# Sequence changes in a nanobody directed at a carrier domain-containing protein

The target was a carrier domain-containing protein from Nitrobacteraceae.

Target sequence: MQGTDATVQNKILALVESILAQNAMPGGVKPDTRLADAGLTSMEMVNLMLGVEALFDMTLPQSDITPENFMSVETIERLVLSRLQKQAA

Starting nanobody, numbered sequentially along the chain: EVQLVESGGGLVQPGGSLRLSCAASGRSVSDYDTAWYRQAPGKGRELVAGIDSDGEINYADSVKGRFTISRDNAKNTLYLQMNSLRPEDTAVYYCAAIAGMLTDDGDDGPAVTVYWGQGTLVTVSS

Predicted starting complex, target first:
């Protein structure tokens, strides 16, 4: 295990903070912050989804794009790690 | 149910201009957040420009000052005017209509629903 949790989480946090900054929203999102409570709109959620795909060179099927999976940085990290483990197997 | 069809792509020299159109049918574009995205060869799909349902407009930093998004509700059409084109603008450009559930209702289903067009290729090459 290469310490991917910290690296993956940090990349996702940076992506979320970038999206918030572009919309003049307060930063300071924590890994467990509910992203809907941070003020992300529908368009920003799409941008987040696409940003995750680009960062990790993956394609997420629509069935993965659920409120549970995209609730927070932590849940997105869990989804990404699950997909990366399938590739390593 | 909204259907989106892009047009206006093509081959153009650096410094040139193109206007992309996205004709919608089934539903009004004014009911959605709408945007143009692009996907360059070997890269992920990225936001280019968007208009939300409240009329707020956003641009990627790489296109500010060169591209203009607009929406004509009477024609049910979203446009992207692209000026001062560069080779790095080469990509397939996609129109998107976005319906999302940003409120907590607890139902099954995706956080957002995105309706995509088929894409229109823009190639900028000397």
């Amino acid at each position: 295990m290469q310490g991917t949790d910290a690296t993956v989480q940090n990349k996702i946090l940076a992506l979320v903070e970038s999206i918030l900054a572009q919309n003049a929203m307060p930063g300071g999102v924590k890994p467990d912050t509910r992203l809907a409570d941070a003020g992300l709109t529908s368009m920003e959620m799409v941008n987040l989804m696409l940003g995750v795909e680009a960062l990790f060179d993956m394609t997420l099927p629509q069935s993965d794009i659920t409120p549970e999976n995209f609730m927070s940085v932590e849940t997105i990290e869990r989804l990404v790690l699950s997909r990366l483990q399938k590739q390593a197997a | 149910e909204v259907q989106l069809v892009e047009s206006g792509g093509g081959l153009v020299q650096p410094g040139g201009s193109l206007r992309l159109s996205c004709a919608a049918s089934g539903r009004s574009v004014s009911d959605y957040d709408t945007a143009w995205y692009r996907q360059a060869p070997g890269k992920g799909r990225e936001l280019v420009a968007g208009i939300d349902s409240d009329g707020e407009i956003n641009y990627a930093d790489s296109v500010k000052g060169r591209f203009t998004i607009s929406r004509d509700n009477a024609k049910n059409t979203l446009y992207l005017q692209m000026n001062s084109l560069r080779p790095e603008d080469t990509a397939v450009y996609y129109c998107a209509a976005i319906a999302g559930m940003l409120t907590d209702d607890g139902d099954d289903g995706p956080a957002v629903t995105v309706y995509w067009g088929q894409g229109t290729l823009v190639t900028v090459s000397s």

All structures and outcomes described here were computed predictions, not experimental measurements.

## Mutant 1

In the nanobody, Asp33 was changed to Phe, Thr34 to Val, Asn58 to Tyr and Val112 to Arg. Only Val112, in CDR3, had made substantial contact, resting on target Ser42 and Val46 with a backbone hydrogen bond to Gln62. The predicted binding outlook was strongly negative, so the starting design remained the template. No reliable complex emerged. Arginine may have been too large and polar for the valine's site, although its effect was not isolated.

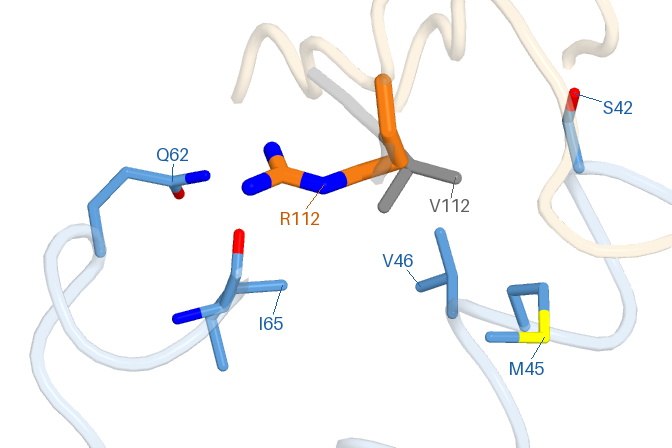
Val112 to Arg, overlaid on the template's pose near target Ser42, Val46 and Gln62, with the old side chain gray, the new one orange and target residues blue. In every panel, a dashed line is a polar contact in that particular model; only those that persist from model to model count as bonds in the text.

## Mutant 2

Thr34 in CDR1 was changed to Ile and Asp52 in CDR2 to Thr; both had grazed target Met43. Predicted affinity showed no real departure from the template, which was retained. The replacements also only grazed Met43, suggesting that the added hydrophobic surface went largely unused.

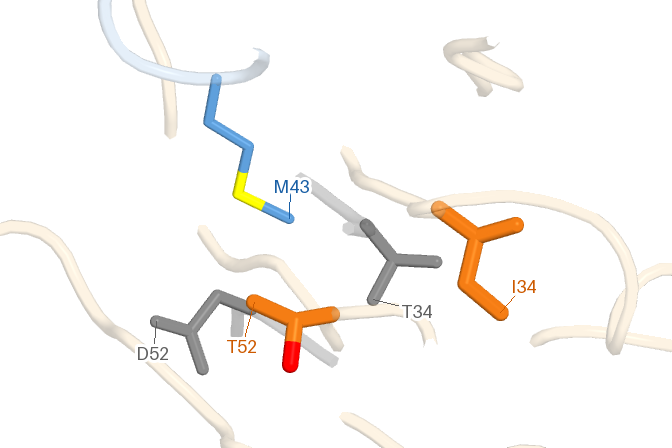
Thr34 to Ile and Asp52 to Thr beside target Met43.

## Mutant 3

In CDR3, Ile98 was changed to Asp and Leu102 to Tyr. Ile98 had packed against target Ser42, Met43 and Val46, whereas Leu102 had no persistent contact. The interface was predicted to be far worse than the template's, and the mutant was discarded. It could not be placed reliably on the target, plausibly because burying a carboxylate against methionine and valine is costly.

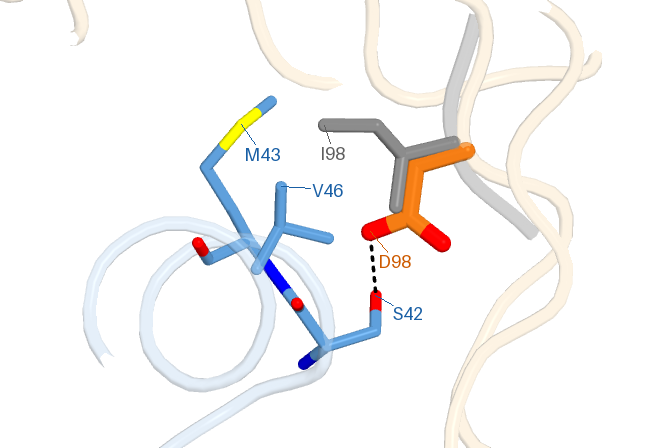
Ile98 to Asp with target Ser42, Met43 and Val46.

## Mutant 4

This mutant combined Asp33 to Thr, Thr34 to Asn, Ile51 to Leu and Pro110 to Thr. The first three had brushed target Met43, Asp33 also Ser42, and Pro110 had skimmed Ile65 and Pro67. Modelled binding was about as strong as in the template, which was kept. Thr33 now packed against target Met43 and Val112 against Met45, but positions 34 and 51 lost contact, so small gains and losses may have cancelled.

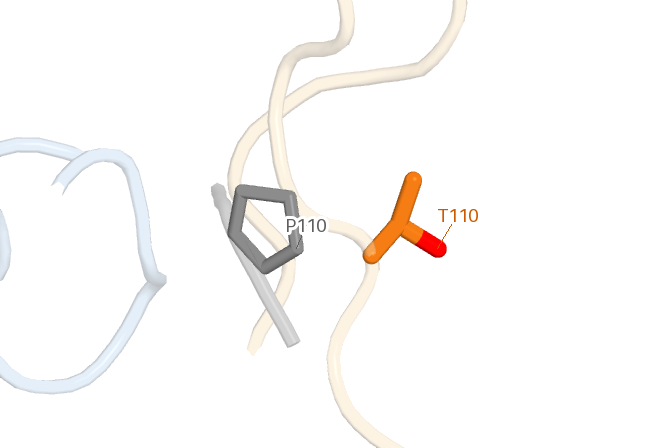
Pro110 to Thr, with the template overlaid on the mutant's pose and no target residue near enough to draw.

## Mutant 5

The changes, all in CDR3, were Gly100 to Pro, Gly109 to Thr, Pro110 to His and Val114 to Lys. Val114 had rested on target Val46, while the others made marginal contact at most. The combination was predicted to be detrimental to binding and was dropped. No dependable binding orientation was found; a charge beside target Val46 or a proline-restricted loop could have been responsible.

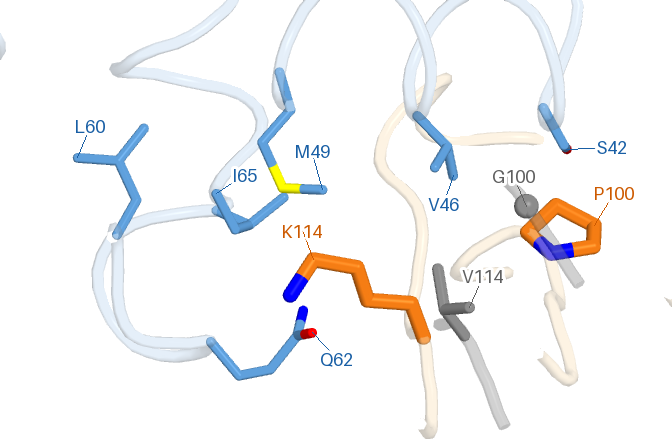
Val114 to Lys and Gly100 to Pro near target Ser42, Val46, Met49 and Gln62.

## Mutant 6

Ser28 was changed to Thr, Asp54 to Gly and Met101 to Ile. Only Met101 had reached the target, lightly touching Ser42. With these changes in the sequence, expected affinity was essentially unchanged, and the template stood. Ile101 kept the same light contact, and the other two positions remained uninvolved.

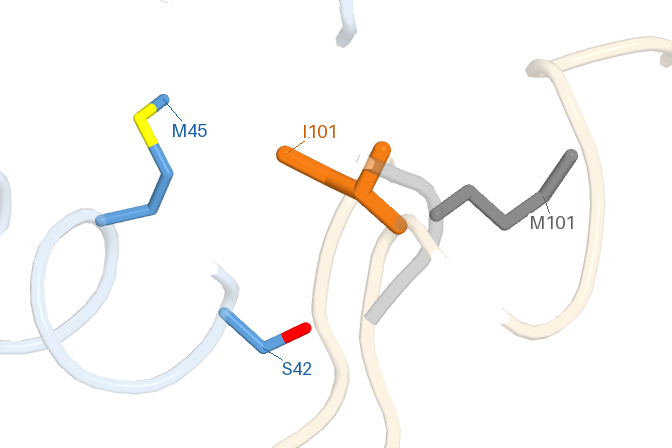
Met101 to Ile near target Ser42 and Met45.

## Mutant 7

Asn58 in CDR2 was changed to Glu and Leu102 to Arg; neither had consistently contacted the target. The predicted binding outlook was neutral, and neither change was kept. Glu58 brushed target Asn23 and Met43, framework Trp116 gained packing on target Val46, and Arg102 found no partner. The new charges apparently added nothing useful.

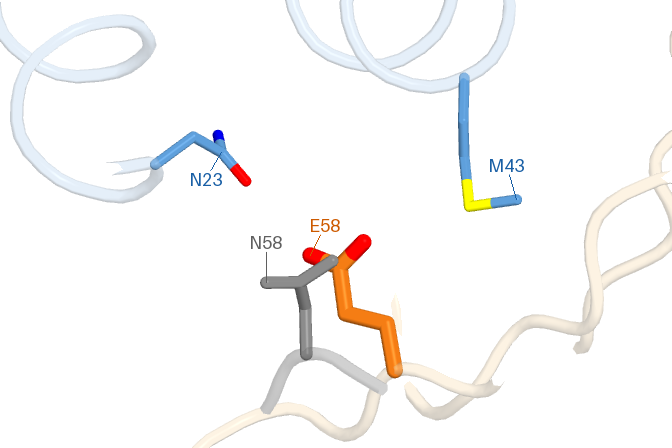
Asn58 to Glu beside target Asn23 and Met43.

## Mutant 8

Ile51 was changed to Trp and Gly100 to Asn. They had lightly touched target Met43 and Ser42, respectively. Computed affinity stayed level with the template, which remained in place. Both larger residues still made only glancing contact. Elsewhere, Asp33 hydrogen-bonded to target Ser42, Tyr37 bonded to the backbone of target Met43, and Pro110 met target Pro67. Why these additions brought no benefit was unclear.

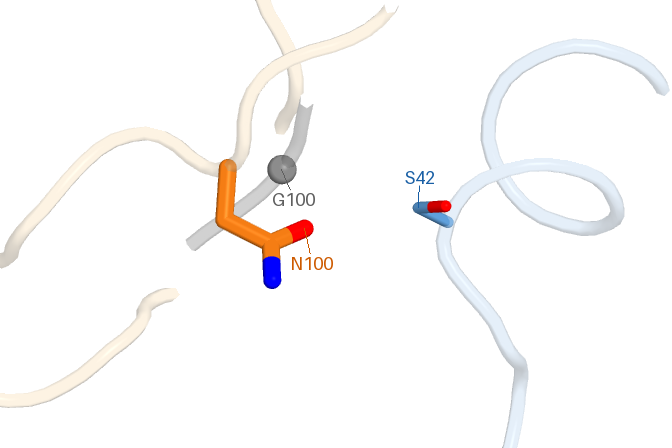
Gly100 to Asn beside target Ser42.

## Mutant 9

The changes were Val29 to Leu, Thr34 to Asn, Leu102 to Gly and Asp104 to Trp. Only Thr34 had touched the target, faintly, at Met43. The predicted interface was about equal to the template's, and the changes were not adopted. Trp104 lay across target Ala36, Met45, Pro67 and Phe70, a nonpolar patch suited to an aromatic ring, so the contacts alone did not explain the result.

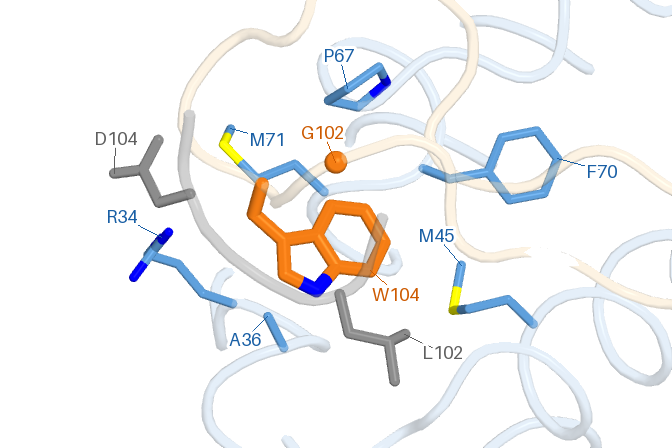
Asp104 to Trp and Leu102 to Gly near target Ala36, Met45, Pro67 and Phe70, with the template overlaid on the mutant's pose.

## Mutant 10

Gly100, which had grazed target Ser42, was changed to Ala, and Val114, which had packed against target Val46, to Thr. Binding was modelled to be about as strong as before, leaving the template unaltered. Ala100 lost contact and Thr114 only skimmed target Val46 and Gln62. New packing of Met101 on target Pro67 and Trp116 on target Val46 may have compensated.

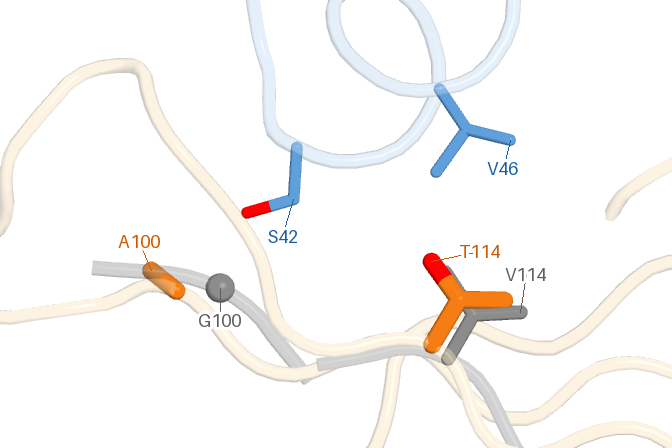
Val114 to Thr and Gly100 to Ala with target Ser42 and Val46.

## Mutant 11

Asn58 was changed to Lys and Thr113 to Arg, neither having had a steady partner on the target. The pair was predicted to be beneficial to binding, and this mutant became the template. Lys58 formed a salt bridge with target Glu44 and a hydrogen bond to Asn23, while Arg113 brushed target Gln62. Asp33 also bonded to target Ser42, and Met101 and Val112 packed against target Pro67 and Met45, respectively. Charge complementarity was a likely contributor, consistent with glutamate at position 58 having brought no gain, although neither change was tested alone.

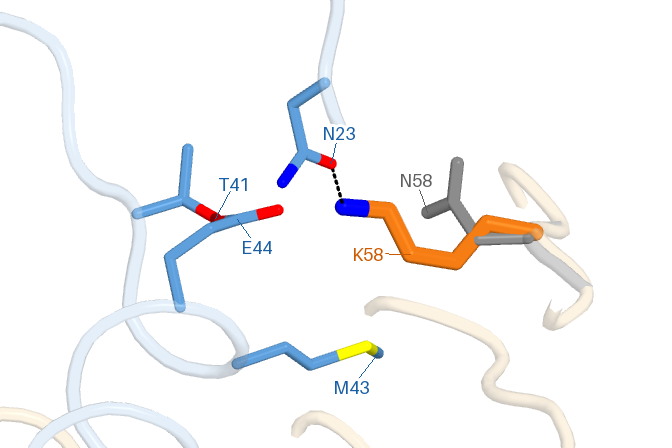
Asn58 to Lys near target Asn23, Met43 and Glu44, with the earlier binder overlaid on the mutant's pose.

## Mutant 12

Gly50 was changed to Tyr, Asp104 to Arg, Val112 to Thr and Val114 to Tyr. Gly50 had grazed target Met43, and Asp104 had lain near the like-charged target Glu68. Both valines had contacted target Val46, Val112 also Ser42 and Met45. Expected affinity was far lower, and the mutant was rejected. Tyr50 packed against target Met43 and Tyr114 against Val46, Met49, Gln62 and Ile65, but the nanobody shifted, Thr112 kept only faint contacts and Met101 lost its packing on target Pro67. The bulky rings may have displaced a better fit.

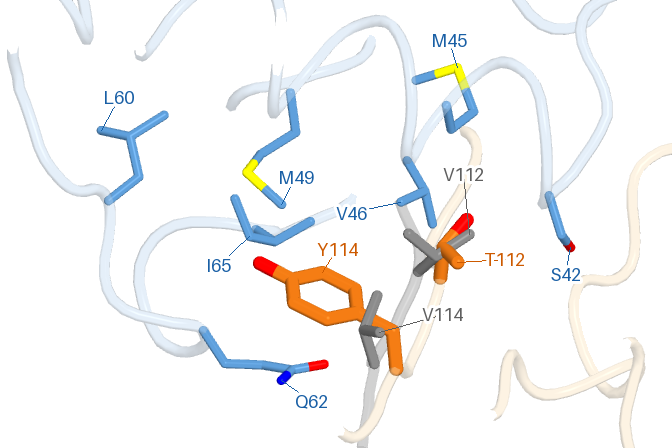
Val114 to Tyr and Val112 to Thr near target Met45, Val46, Met49, Gln62 and Ile65.

## Mutant 13

Gly100 was changed to Leu, Met101 to Leu and Val112 to Pro. In the template, Gly100 had no lasting contact, Met101 lay on target Pro67, and Val112 met target Ser42, Met45 and Val46. The predicted binding outlook was positive, and all three changes were carried forward. Leu100 packed against target Ser42, Leu101 kept target Pro67, and Pro112 sat against target Met45, Val46 and Ile65. Added nonpolar packing and a stiffer CDR3 could both have helped.

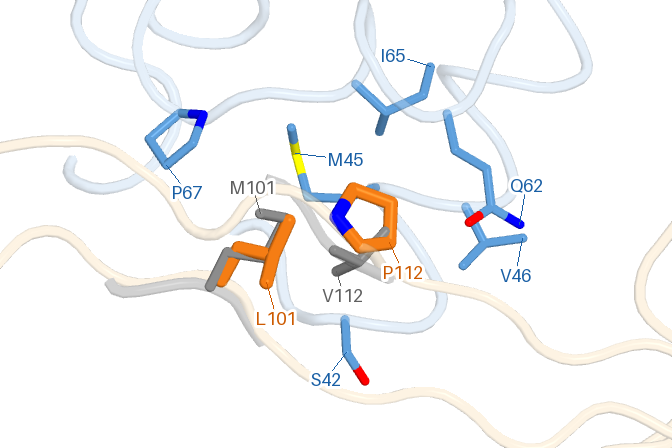
Val112 to Pro and Met101 to Leu with target Met45, Val46, Ile65 and Pro67.

## Mutant 14

Thr103 was changed to Asp and Pro110 to Leu. The former had skimmed target Pro67, the latter target Ala36 and Met45. Predicted affinity did not depart appreciably from the template, which was retained. Leu110 packed against target Ala36, Pro112 reached target Met49, and Asp108 formed a salt bridge with target Arg34. These additions were apparently insufficient.

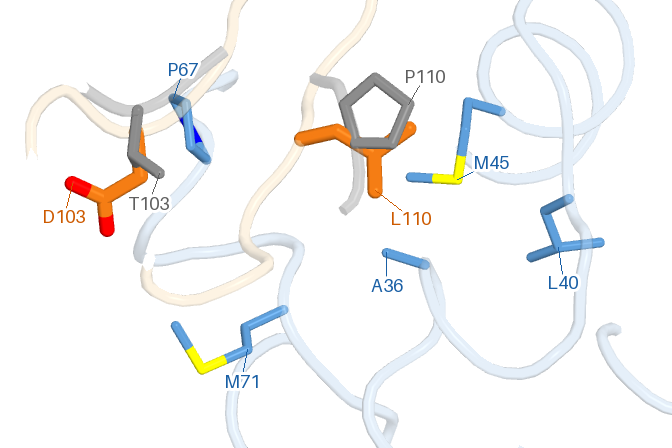
Pro110 to Leu and Thr103 to Asp near target Ala36, Met45 and Pro67.

## Mutant 15

Pro110 to Leu was combined with Asp105 to Ser and Asp108 to Gly. Neither aspartate had a steady contact, while Pro110 had grazed target Ala36 and Met45. The computed interface was comparable to the template's, so nothing was carried forward. Leu110 again settled on target Ala36, and Gly108 brushed target Arg34 and Ala36. The two acidic side chains seemed dispensable.

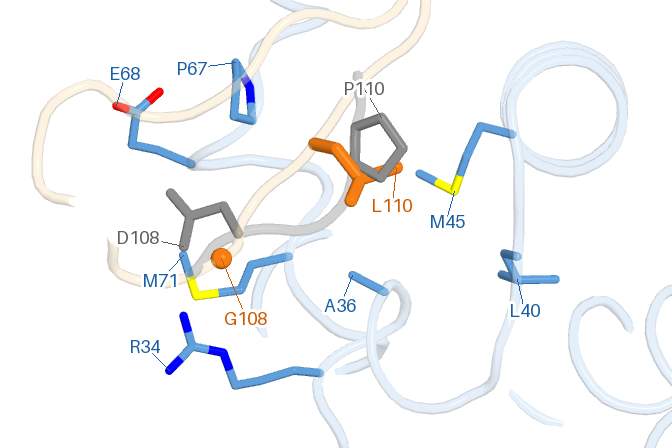
Pro110 to Leu and Asp108 to Gly near target Arg34, Ala36 and Met45.

## Mutant 16

Ala99 to Arg was combined with Thr103 to Asp, Asp108 to Gly and Pro110 to Leu. Ala99 and Asp108 had lacked steady contacts; Thr103 had skimmed target Pro67, and Pro110 target Ala36 and Met45. Predicted binding was stronger than in the template, which this mutant replaced. Leu110 now packed against both target Ala36 and Met45, Pro112 gained target Met49, and Gly108 brushed target Met71. Arg99, the only change absent from both preceding mutants, made no steady contact. The combination may have repositioned the loop, but no single change could be credited.

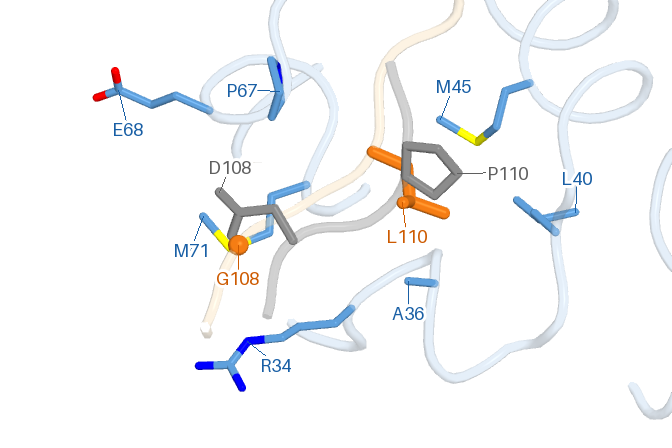
Pro110 to Leu and Asp108 to Gly with target Ala36, Met45, Pro67 and Met71.

## Mutant 17

Leu110 was changed to Tyr, Pro112 to Val and Arg113 to Tyr. Leu110 had covered target Ala36 and Met45, Pro112 target Met45, Val46, Met49 and Ile65, and Arg113 had hydrogen-bonded to target Gln62. With these changes, expected affinity was lower, and the template was kept. Val112 no longer packed against target Met49 or Ile65, Tyr113 touched Gln62 without the hydrogen bond, and Leu100 lost its packing on target Met45. These losses apparently outweighed new hydrogen bonds, including those from Tyr110 to the backbone of target Leu40 and Thr41.

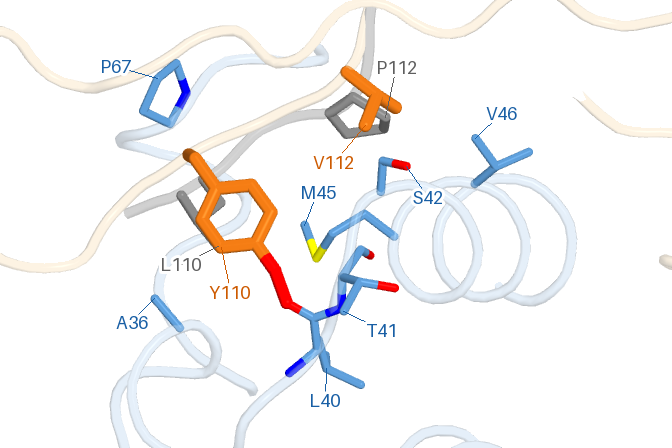
Pro112 to Val and Leu110 to Tyr near target Ala36, Leu40, Thr41, Met45 and Val46.

## Mutant 18

The changes were Ile51 to Gln, Gly109 to Tyr, Leu110 to Val and Pro112 to Val. Ile51 had grazed target Met43 and Gly109 target Pro67 and Met71, while Leu110 and Pro112 had covered the patch around target Met45. The predicted binding outlook was strongly negative, and the mutant was set aside. Tyr109 engaged target Arg34, Pro67 and Met71, but Val110 lost contact and Val112 again missed target Met49 and Ile65. Asp33 and Ile98 also lost packing on target Ser42, as did Leu100 on Met45. Valine was probably too short at position 110, and losing the proline may have loosened the loop.

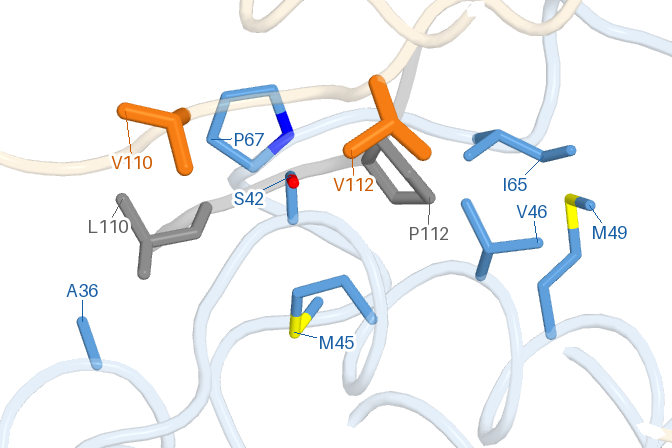
Pro112 to Val and Leu110 to Val near target Ala36, Met45, Met49 and Ile65.

## The resulting design and the target's preferences

Mutant 16 was the best design overall, with a confidently modelled interface and far better predicted binding than the starting nanobody. It carried Asn58 to Lys, Ala99 to Arg, Gly100 to Leu, Met101 to Leu, Thr103 to Asp, Asp108 to Gly, Pro110 to Leu, Val112 to Pro and Thr113 to Arg.

Final sequence: EVQLVESGGGLVQPGGSLRLSCAASGRSVSDYDTAWYRQAPGKGRELVAGIDSDGEIKYADSVKGRFTISRDNAKNTLYLQMNSLRPEDTAVYYCAAIRLLLDDDGDGGLAPRVYWGQGTLVTVSS

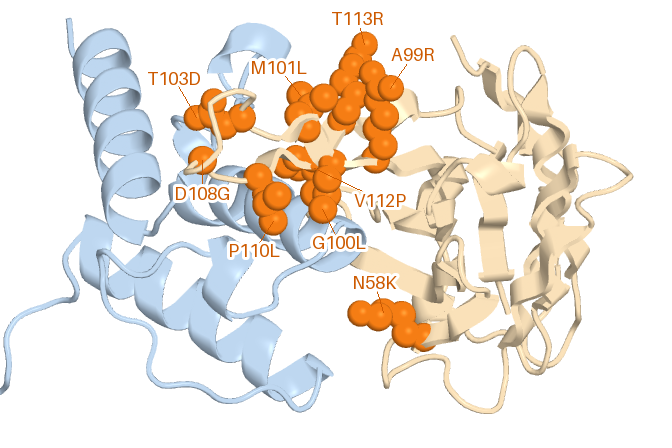
The final complex, with the target pale blue, the nanobody pale orange and side chains differing from the start as orange spheres.

The predictions favored medium-sized nonpolar CDR3 side chains over the target's methionine-rich surface. Ile98 covered target Ser42 and Val46, Leu100 and Leu110 converged on target Met45, and Leu101 and Ala111 met target Pro67. Pro112 fitted against target Met45, Val46, Met49 and Ile65, with Val114 also on Val46. Framework Tyr37 and Trp116 extended this packing over target Val46 and Leu50, although neither was varied.

Around this core, the predictions favored matched polar partners: a positive Lys58 for target Glu44 and Asn23, and hydrogen bonds from Asp33, Tyr37 and Arg113 to target Ser42, Asn47 and Gln62, respectively. They disfavored combinations that placed a charge at nanobody position 98, 112 or 114, introduced tyrosines at 50 and 114 alongside Thr112, or replaced Leu110 and Pro112 together. Additional aromatic contacts did not by themselves signal better predicted binding, and preserving the existing close fit appeared to matter more.